# Nanobody mutations at the surface of a DUF3067 protein

The nanobody covers a largely helical surface of a DUF3067 domain-containing protein from Cyanophyceae, where aromatic and aliphatic side chains lie among polar ones. Adjoining strands and loops complete the site.

Target sequence: MTGQELRQMLLDKWGYSYDVQFRRAQGKIFLQVMWKYLEQASFPLSEAEYQEHLDSIANYLHALGGSTQVQTFIAQTRDRPRLGKAVSIPLDLGERSSEWIL

Starting nanobody: QVQLVETGGGLVQPGGSLRLSCTASGFTYKEYIDNWVRQAPGKGLEWLSGIIEDIDISYYADSVKGRFTISRDNAKNTLYLQMNSLQPDDTAVYFCARLVPLGNLNEETYWGQGTQVTVSS

Computed backbone of the complex, before any changes:
């Protein structure tokens, strides 16, 4: 999944280019879809900076093997980002041990 | 000429502790995921823990959560694995691995040569 594909998925699901960030809780990794978005006048990043950020997130997701988990979660969730309440997507990266190949 | 070198392996009694180090040199990439992976005798590779450099987030396999701690010292370009409450089934060769996302669905993994940890009475 590319950064542009990630952005398009957010647009298709919720209608806005939401900010995203990784978060750790209790030893697990989440991708959080935050309630701030590019199309807001107060959003702190330019479109180019936002796209560079999404490209970085997507590159990490691909390397971690988390892209399909994110796609599936977004497709199925009934939640949406709201002020003070991100959508937190759990990433099960501890299951990758069988996928490590030298 | 990139290099990862593990140190700190050895013999330890059950219940003991050990700290592994992995010193990186020659890398120019700014975005990467550092990992610890082990291979027990006659077994495949088992991923243990990772740390995402750009955002300083660490995560763990369930088998080691609570006993092992991954950390980095960026000034020394060194990755650590603190291992507590070691048991005989933790006996393995321990590798550090640097996963570099290259973009366009590409990545590269760099491996150290490994360090032996033996947990035995």

All structures and effects on binding described here are computed predictions, not measurements. Residues are numbered sequentially along each chain, not by an antibody scheme. Each design is made from, and compared with, the best so far, called the incumbent.

## CDR2 and neighbouring CDR1 positions

I57Q replaces a CDR2 isoleucine that rests against target Phe22, Arg23 and Ile29. The mutation is predicted to weaken binding. No reliable pose emerges, but a polar amide plausibly suits this mostly nonpolar patch poorly.

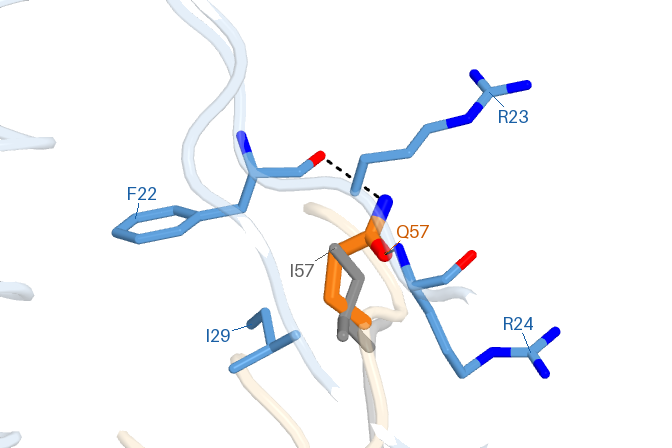
I57Q beside target Phe22, Arg23, Arg24 and Ile29, with the old side chain gray, the new one orange and target residues blue. Here and below, any dashes link polar atoms that lie close in one sampled model; some don't hold up in repeat predictions, and the text doesn't count them.

I52Y puts an aromatic ring where CDR2 Ile52 meets target Tyr60 and Leu64. The modelled interaction gets weaker. The nanobody cannot be placed with confidence, perhaps because tyrosine is too bulky here.

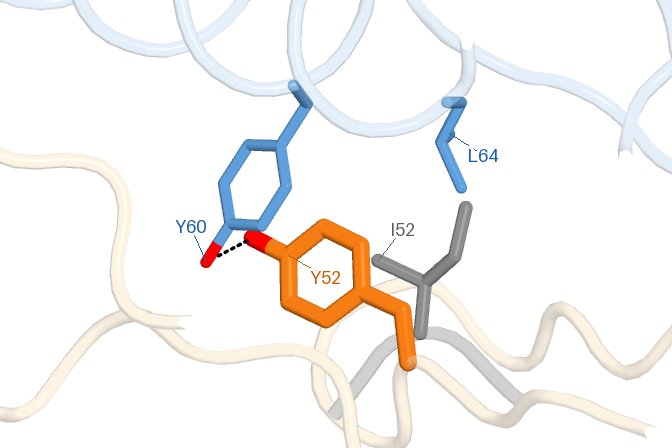
I52Y with target Tyr60 and Leu64.

I52L exchanges the same isoleucine, against target Tyr60 and Leu64, for its isomer. This is predicted to be neutral. Leucine keeps both contacts and reaches target Phe22, suggesting that an aliphatic group of this size fits with either branching.

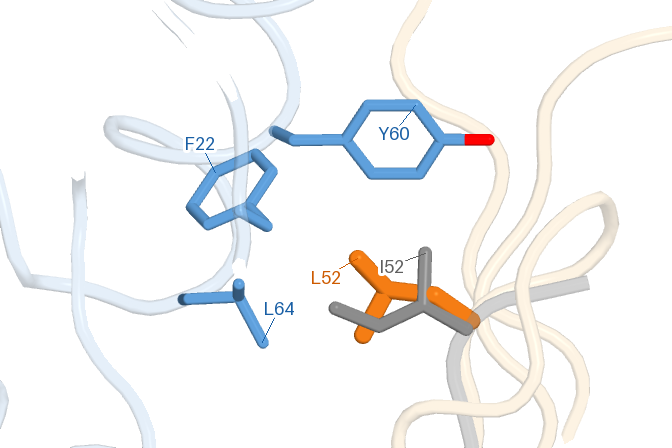
I52L with target Phe22, Tyr60 and Leu64.

Y32W/D54I alters two partners of target Tyr60: CDR1 Tyr32, which forms a backbone hydrogen bond with it, and CDR2 Asp54, which lies against it. Predicted binding is about the same. Both interactions persist amid small changes elsewhere, probably because neither requires a particular side chain.

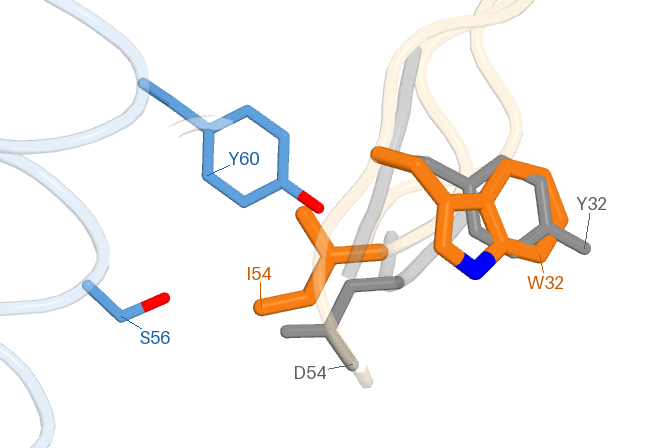
Y32W/D54I with target Ser56 and Tyr60.

Y59F removes the hydroxyl from CDR2 Tyr59, which touches target Leu64 and Leu93. The modelled interaction holds steady. Phenylalanine retains these contacts and adds target Ile29, so the hydroxyl appears dispensable.

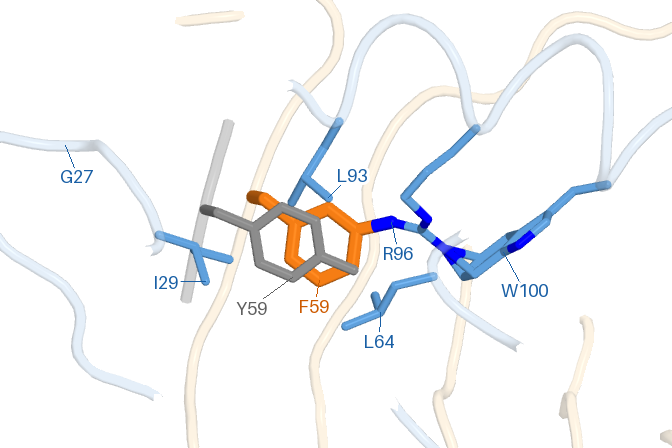
Y59F with target residues including Ile29, Leu64 and Leu93.

E31I replaces a CDR1 glutamate that hydrogen-bonds to target Ser56 and leans on target Tyr60. The mutation is predicted to be neutral. Isoleucine keeps only the Tyr60 contact. Binder residues 32, 33 and 54 lose contacts with that tyrosine while Ile55 gains one, and binder Ile33 and Pro101 reach target Ala63, so gains may offset losses.

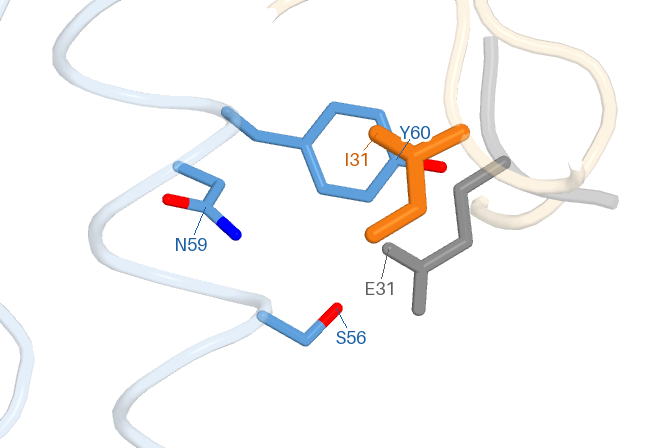
E31I with target Ser56, Asn59 and Tyr60.

Y59N substitutes a small amide for the ring that meets target Leu64 and Leu93. Predicted binding changes little. The pose shifts, and the asparagine hydrogen-bonds to target Ser97 and touches target Trp100. Binder Ile33 trades target Leu64 for Trp100, while binder Asn35 and Val37 reach target Ile101, which may compensate for the missing ring.

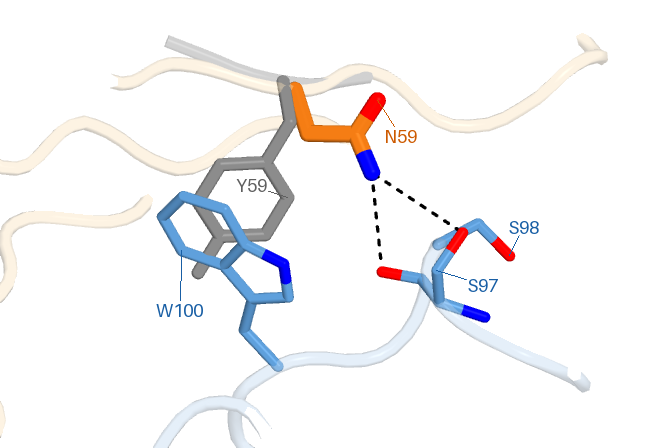
Y59N with target Ser97, Ser98 and Trp100, the old binder laid onto the new pose.

Y59V places a short, branched side chain at the same contact with target Leu64 and Leu93. It too is predicted to be neutral. Valine touches target Trp100 instead, and framework Trp47 reaches target Ile101. Position 59 seems tolerant because different side chains find different partners.

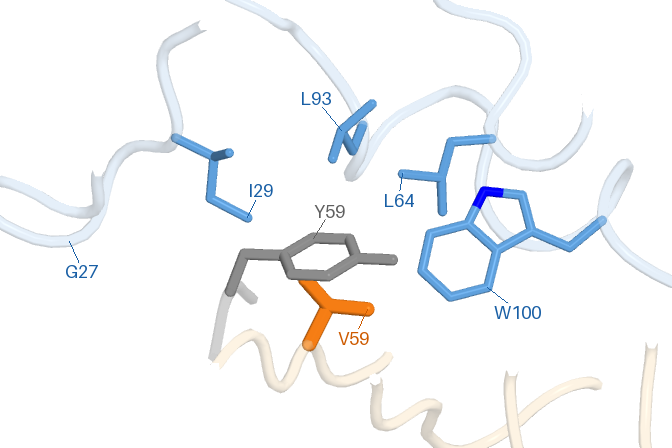
Y59V with target residues including Leu64, Leu93 and Trp100.

## CDR2 and outlying CDR3 positions

I52Y/T109V changes binder Ile52, against target Tyr60 and Leu64, together with CDR3 Thr109, which only grazes target Trp100. The pair is predicted to impair binding and yields no dependable pose. I52Y alone behaves similarly, so the tyrosine is a sufficient explanation and the effect of T109V remains unknown.

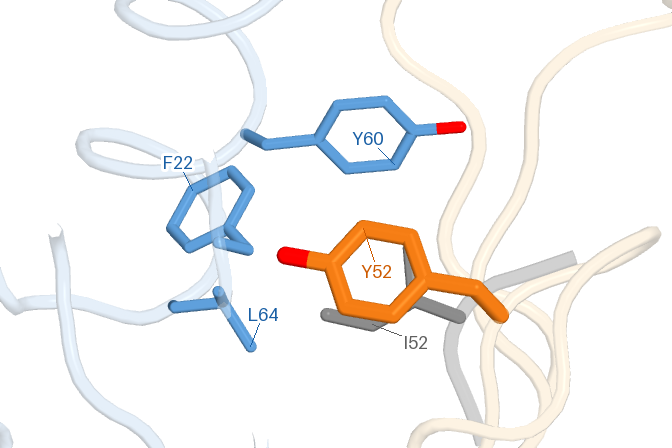
I52Y with target Phe22, Tyr60 and Leu64, the variant laid onto the earlier design's pose.

D54E/N106D lengthens the CDR2 acid lying against target Tyr60 and puts a charge at CDR3 Asn106, which has no lasting target contact. The modelled interaction gets stronger, and this design becomes the incumbent. Glu54 hydrogen-bonds to target Tyr60, while binder Asp106 remains unengaged. Glutamate's longer reach is the likely cause, although this design alone cannot separate the mutations.

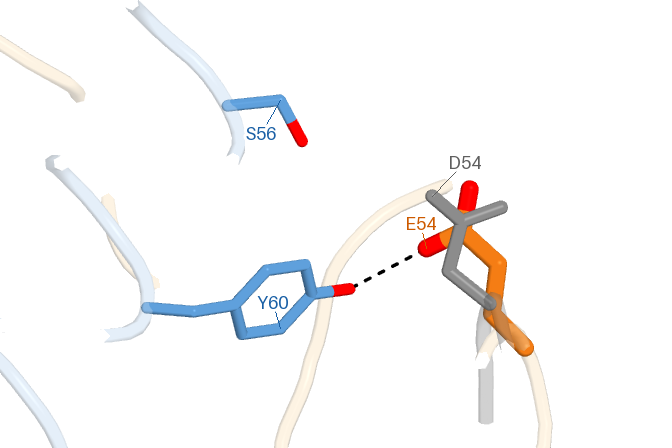
D54E with target Ser56 and Tyr60.

## The strand at target Arg24

D56G removes the CDR2 aspartate that forms a salt bridge with target Arg24. The change is predicted to be neutral. Glycine scarcely reaches the arginine, binder Glu31 gains a hydrogen bond to target Asn59, and binder Trp47 leaves target Gly94. The bridge may contribute little, as is common when water competes for charged groups.

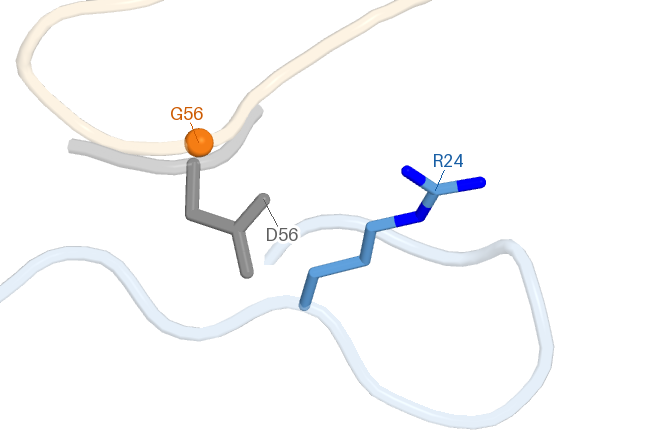
D56G with target Arg24.

D56V replaces the same partner of target Arg24 with a nonpolar residue. Predicted binding again stays level, so Asp56 is retained. Valine merely brushes the arginine, binder Glu31 again bonds to target Asn59, and binder Glu107 comes near the like charge of target Glu99. Both substitutions suggest that the salt bridge is expendable.

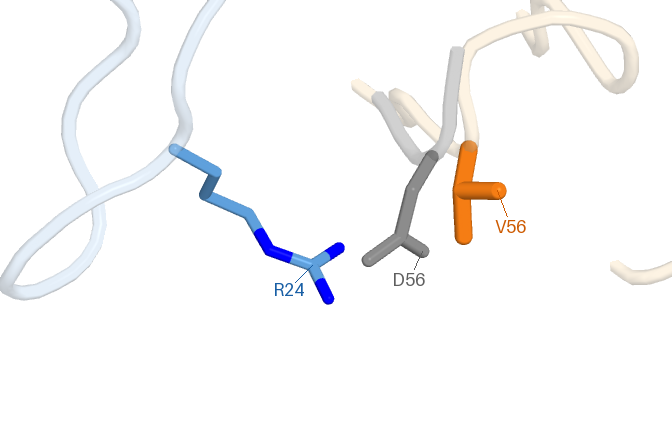
D56V with target Arg24.

## CDR1 and CDR3 over the target helices

E31M/L99K changes binder Glu31, which engages target Ser56 and Tyr60, and CDR3 Leu99, which sits on target Ala63. The combination is predicted to be deleterious, and its pose is uncertain. Since position 31 tolerates isoleucine in an earlier design, a lysine charge at a nonpolar contact is the likelier cause, though it is not tested alone.

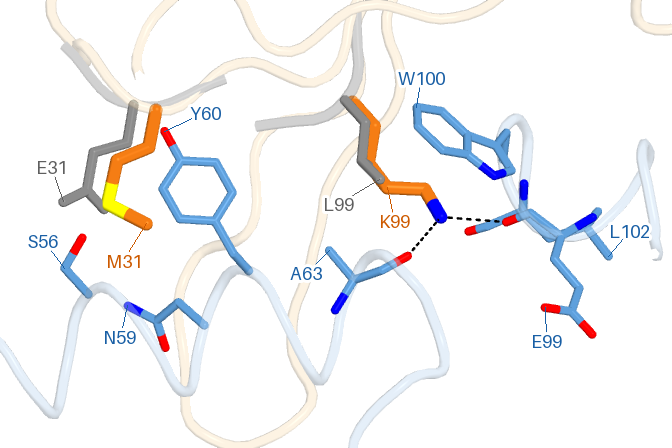
E31M/L99K with target residues including Ser56, Tyr60, Ala63 and Trp100.

S58G/L99D replaces CDR2 Ser58, hydrogen-bonded to target Arg24, and puts an acid in place of the leucine on target Ala63. The modelled interaction gets much weaker. No trustworthy pose is available. Burying a carboxylate could be costly, but the loss of serine or the flexibility of glycine may also contribute.

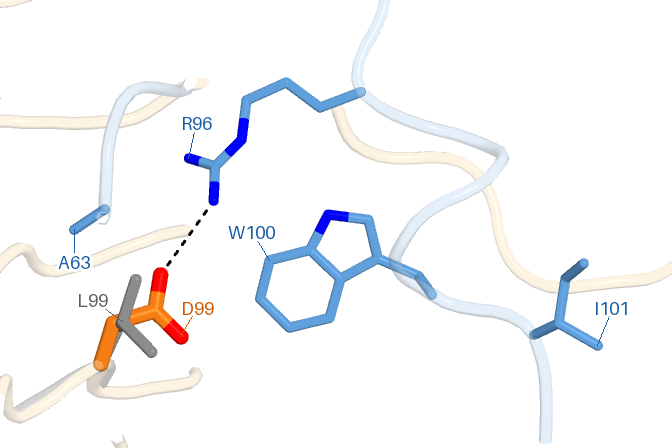
L99D with target Ala63, Arg96, Trp100 and Ile101.

N35I/L99M alters CDR1 Asn35, which touches target Ile101 in the incumbent, and binder Leu99 on target Ala63. Together they are predicted to weaken binding. Both new side chains meet target Trp100, and methionine keeps the Ala63 contact. These contacts do not explain the decline or assign it to either mutation.

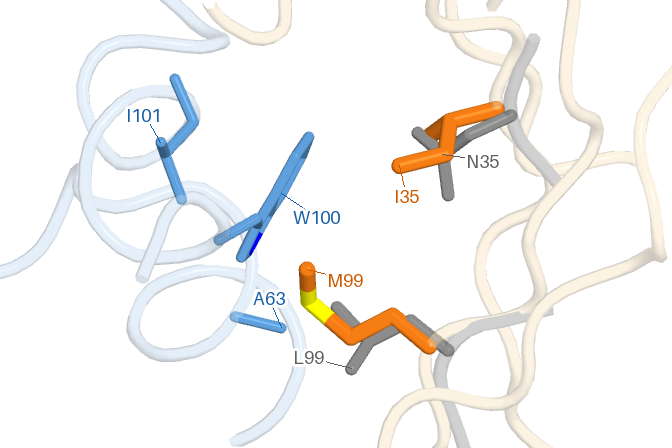
N35I/L99M with target Ala63, Trp100 and Ile101.

I33Y enlarges a CDR1 residue nestled against target Tyr60, Ala63 and Leu64. The mutation is predicted to impair binding. Tyrosine keeps the latter two and reaches target Ile101 but loses Tyr60, and binder Trp47 leaves target Gly94. The ring probably fits this space less well than the compact isoleucine.

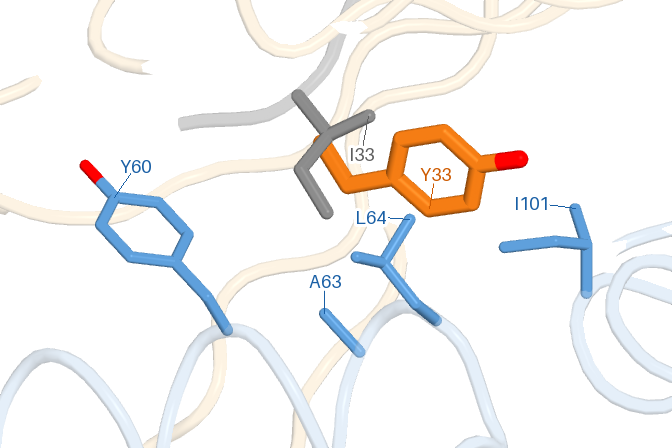
I33Y with target Tyr60, Ala63, Leu64 and Ile101.

D106N restores asparagine at the CDR3 position that lacks a stable target partner. It is predicted to be beneficial and gives the next incumbent. Asn106 is also unengaged, and binder Leu45 loses its contact with target Leu102, so the contacts offer no explanation. Only D54E now distinguishes the incumbent from the start, which credits the earlier gain to Glu54.

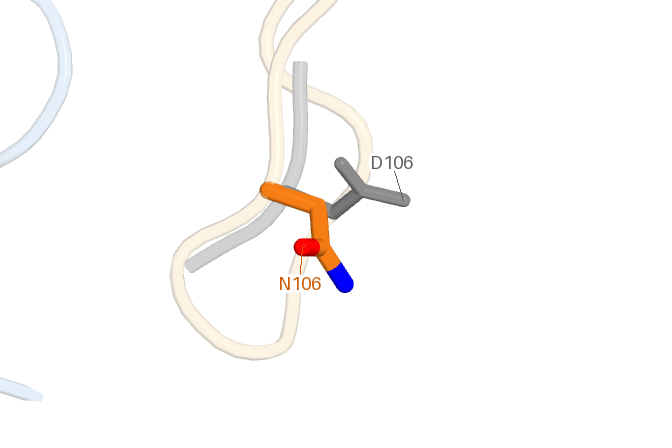
D106N, with no target residue close enough to be drawn.

E31V/N35F replaces binder Glu31, bonded to target Ser56 and touching Tyr60, and binder Asn35, now against target Trp100. The pair is predicted to be deleterious. The Tyr60 and Trp100 contacts survive, but the hydrogen bond disappears. Target Trp100 exchanges binder Ala97 and Thr109 for Ile33 and Tyr59, and binder Leu105 leaves target Met1. Phenylalanine may disturb the packing around the tryptophan, though its effect is not isolated.

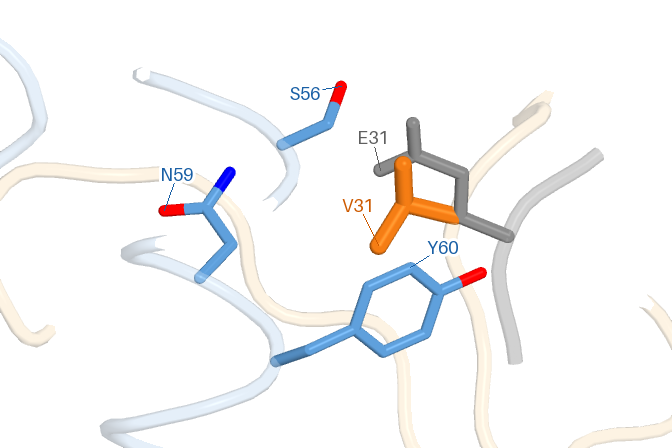
E31V with target Ser56, Asn59 and Tyr60.

P101L replaces a CDR3 proline that rests on target Asn59. It is predicted to strengthen binding greatly and is carried forward. Leucine covers target Asn59 and Tyr60, while binder Leu105 gains a contact with target Thr2 and a backbone hydrogen bond to Asn59. Binder Ser58 loses its hydrogen bond to target Arg24, and binder Glu107 its salt bridge with target Arg96. Leucine likely adds nonpolar coverage, and removing proline's constraint may let the loop settle closer.

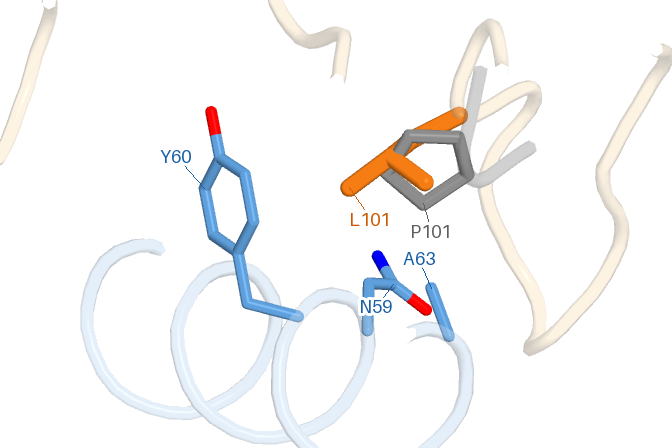
P101L with target Asn59, Tyr60 and Ala63.

## The whole interface

The best design overall carries D54E/P101L. Its modelled interaction is much stronger than that of the start, and its interface is predicted with confidence.

Final nanobody: QVQLVETGGGLVQPGGSLRLSCTASGFTYKEYIDNWVRQAPGKGLEWLSGIIEEIDISYYADSVKGRFTISRDNAKNTLYLQMNSLQPDDTAVYFCARLVLLGNLNEETYWGQGTQVTVSS

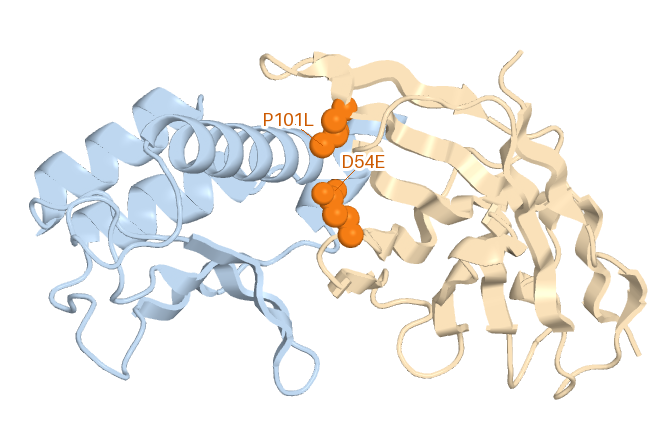
The final complex, with the target pale blue, the binder pale orange and the side chains changed by D54E/P101L as orange spheres.

The predictions favor a binder that surrounds target Tyr60, with glutamate at position 54 to hydrogen-bond to it and leucine at 101 to cover it and target Asn59. They also favor aliphatic side chains over the nonpolar patches: isoleucine at 33 and isoleucine or leucine at 52 against target Tyr60 and Leu64, isoleucine at 57 against target Phe22 and Ile29, and leucine at 99 against target Ala63 and Trp100.

Binder positions 56 and 59 accept varied chemistry, and position 31 accepts isoleucine. The choices to avoid, according to the predictions, are tyrosine at 33 or 52, glutamine at 57 and aspartate at 106. Charge at 99 and larger hydrophobic replacements for binder Asn35 also look unfavorable, although that evidence comes only from paired mutations.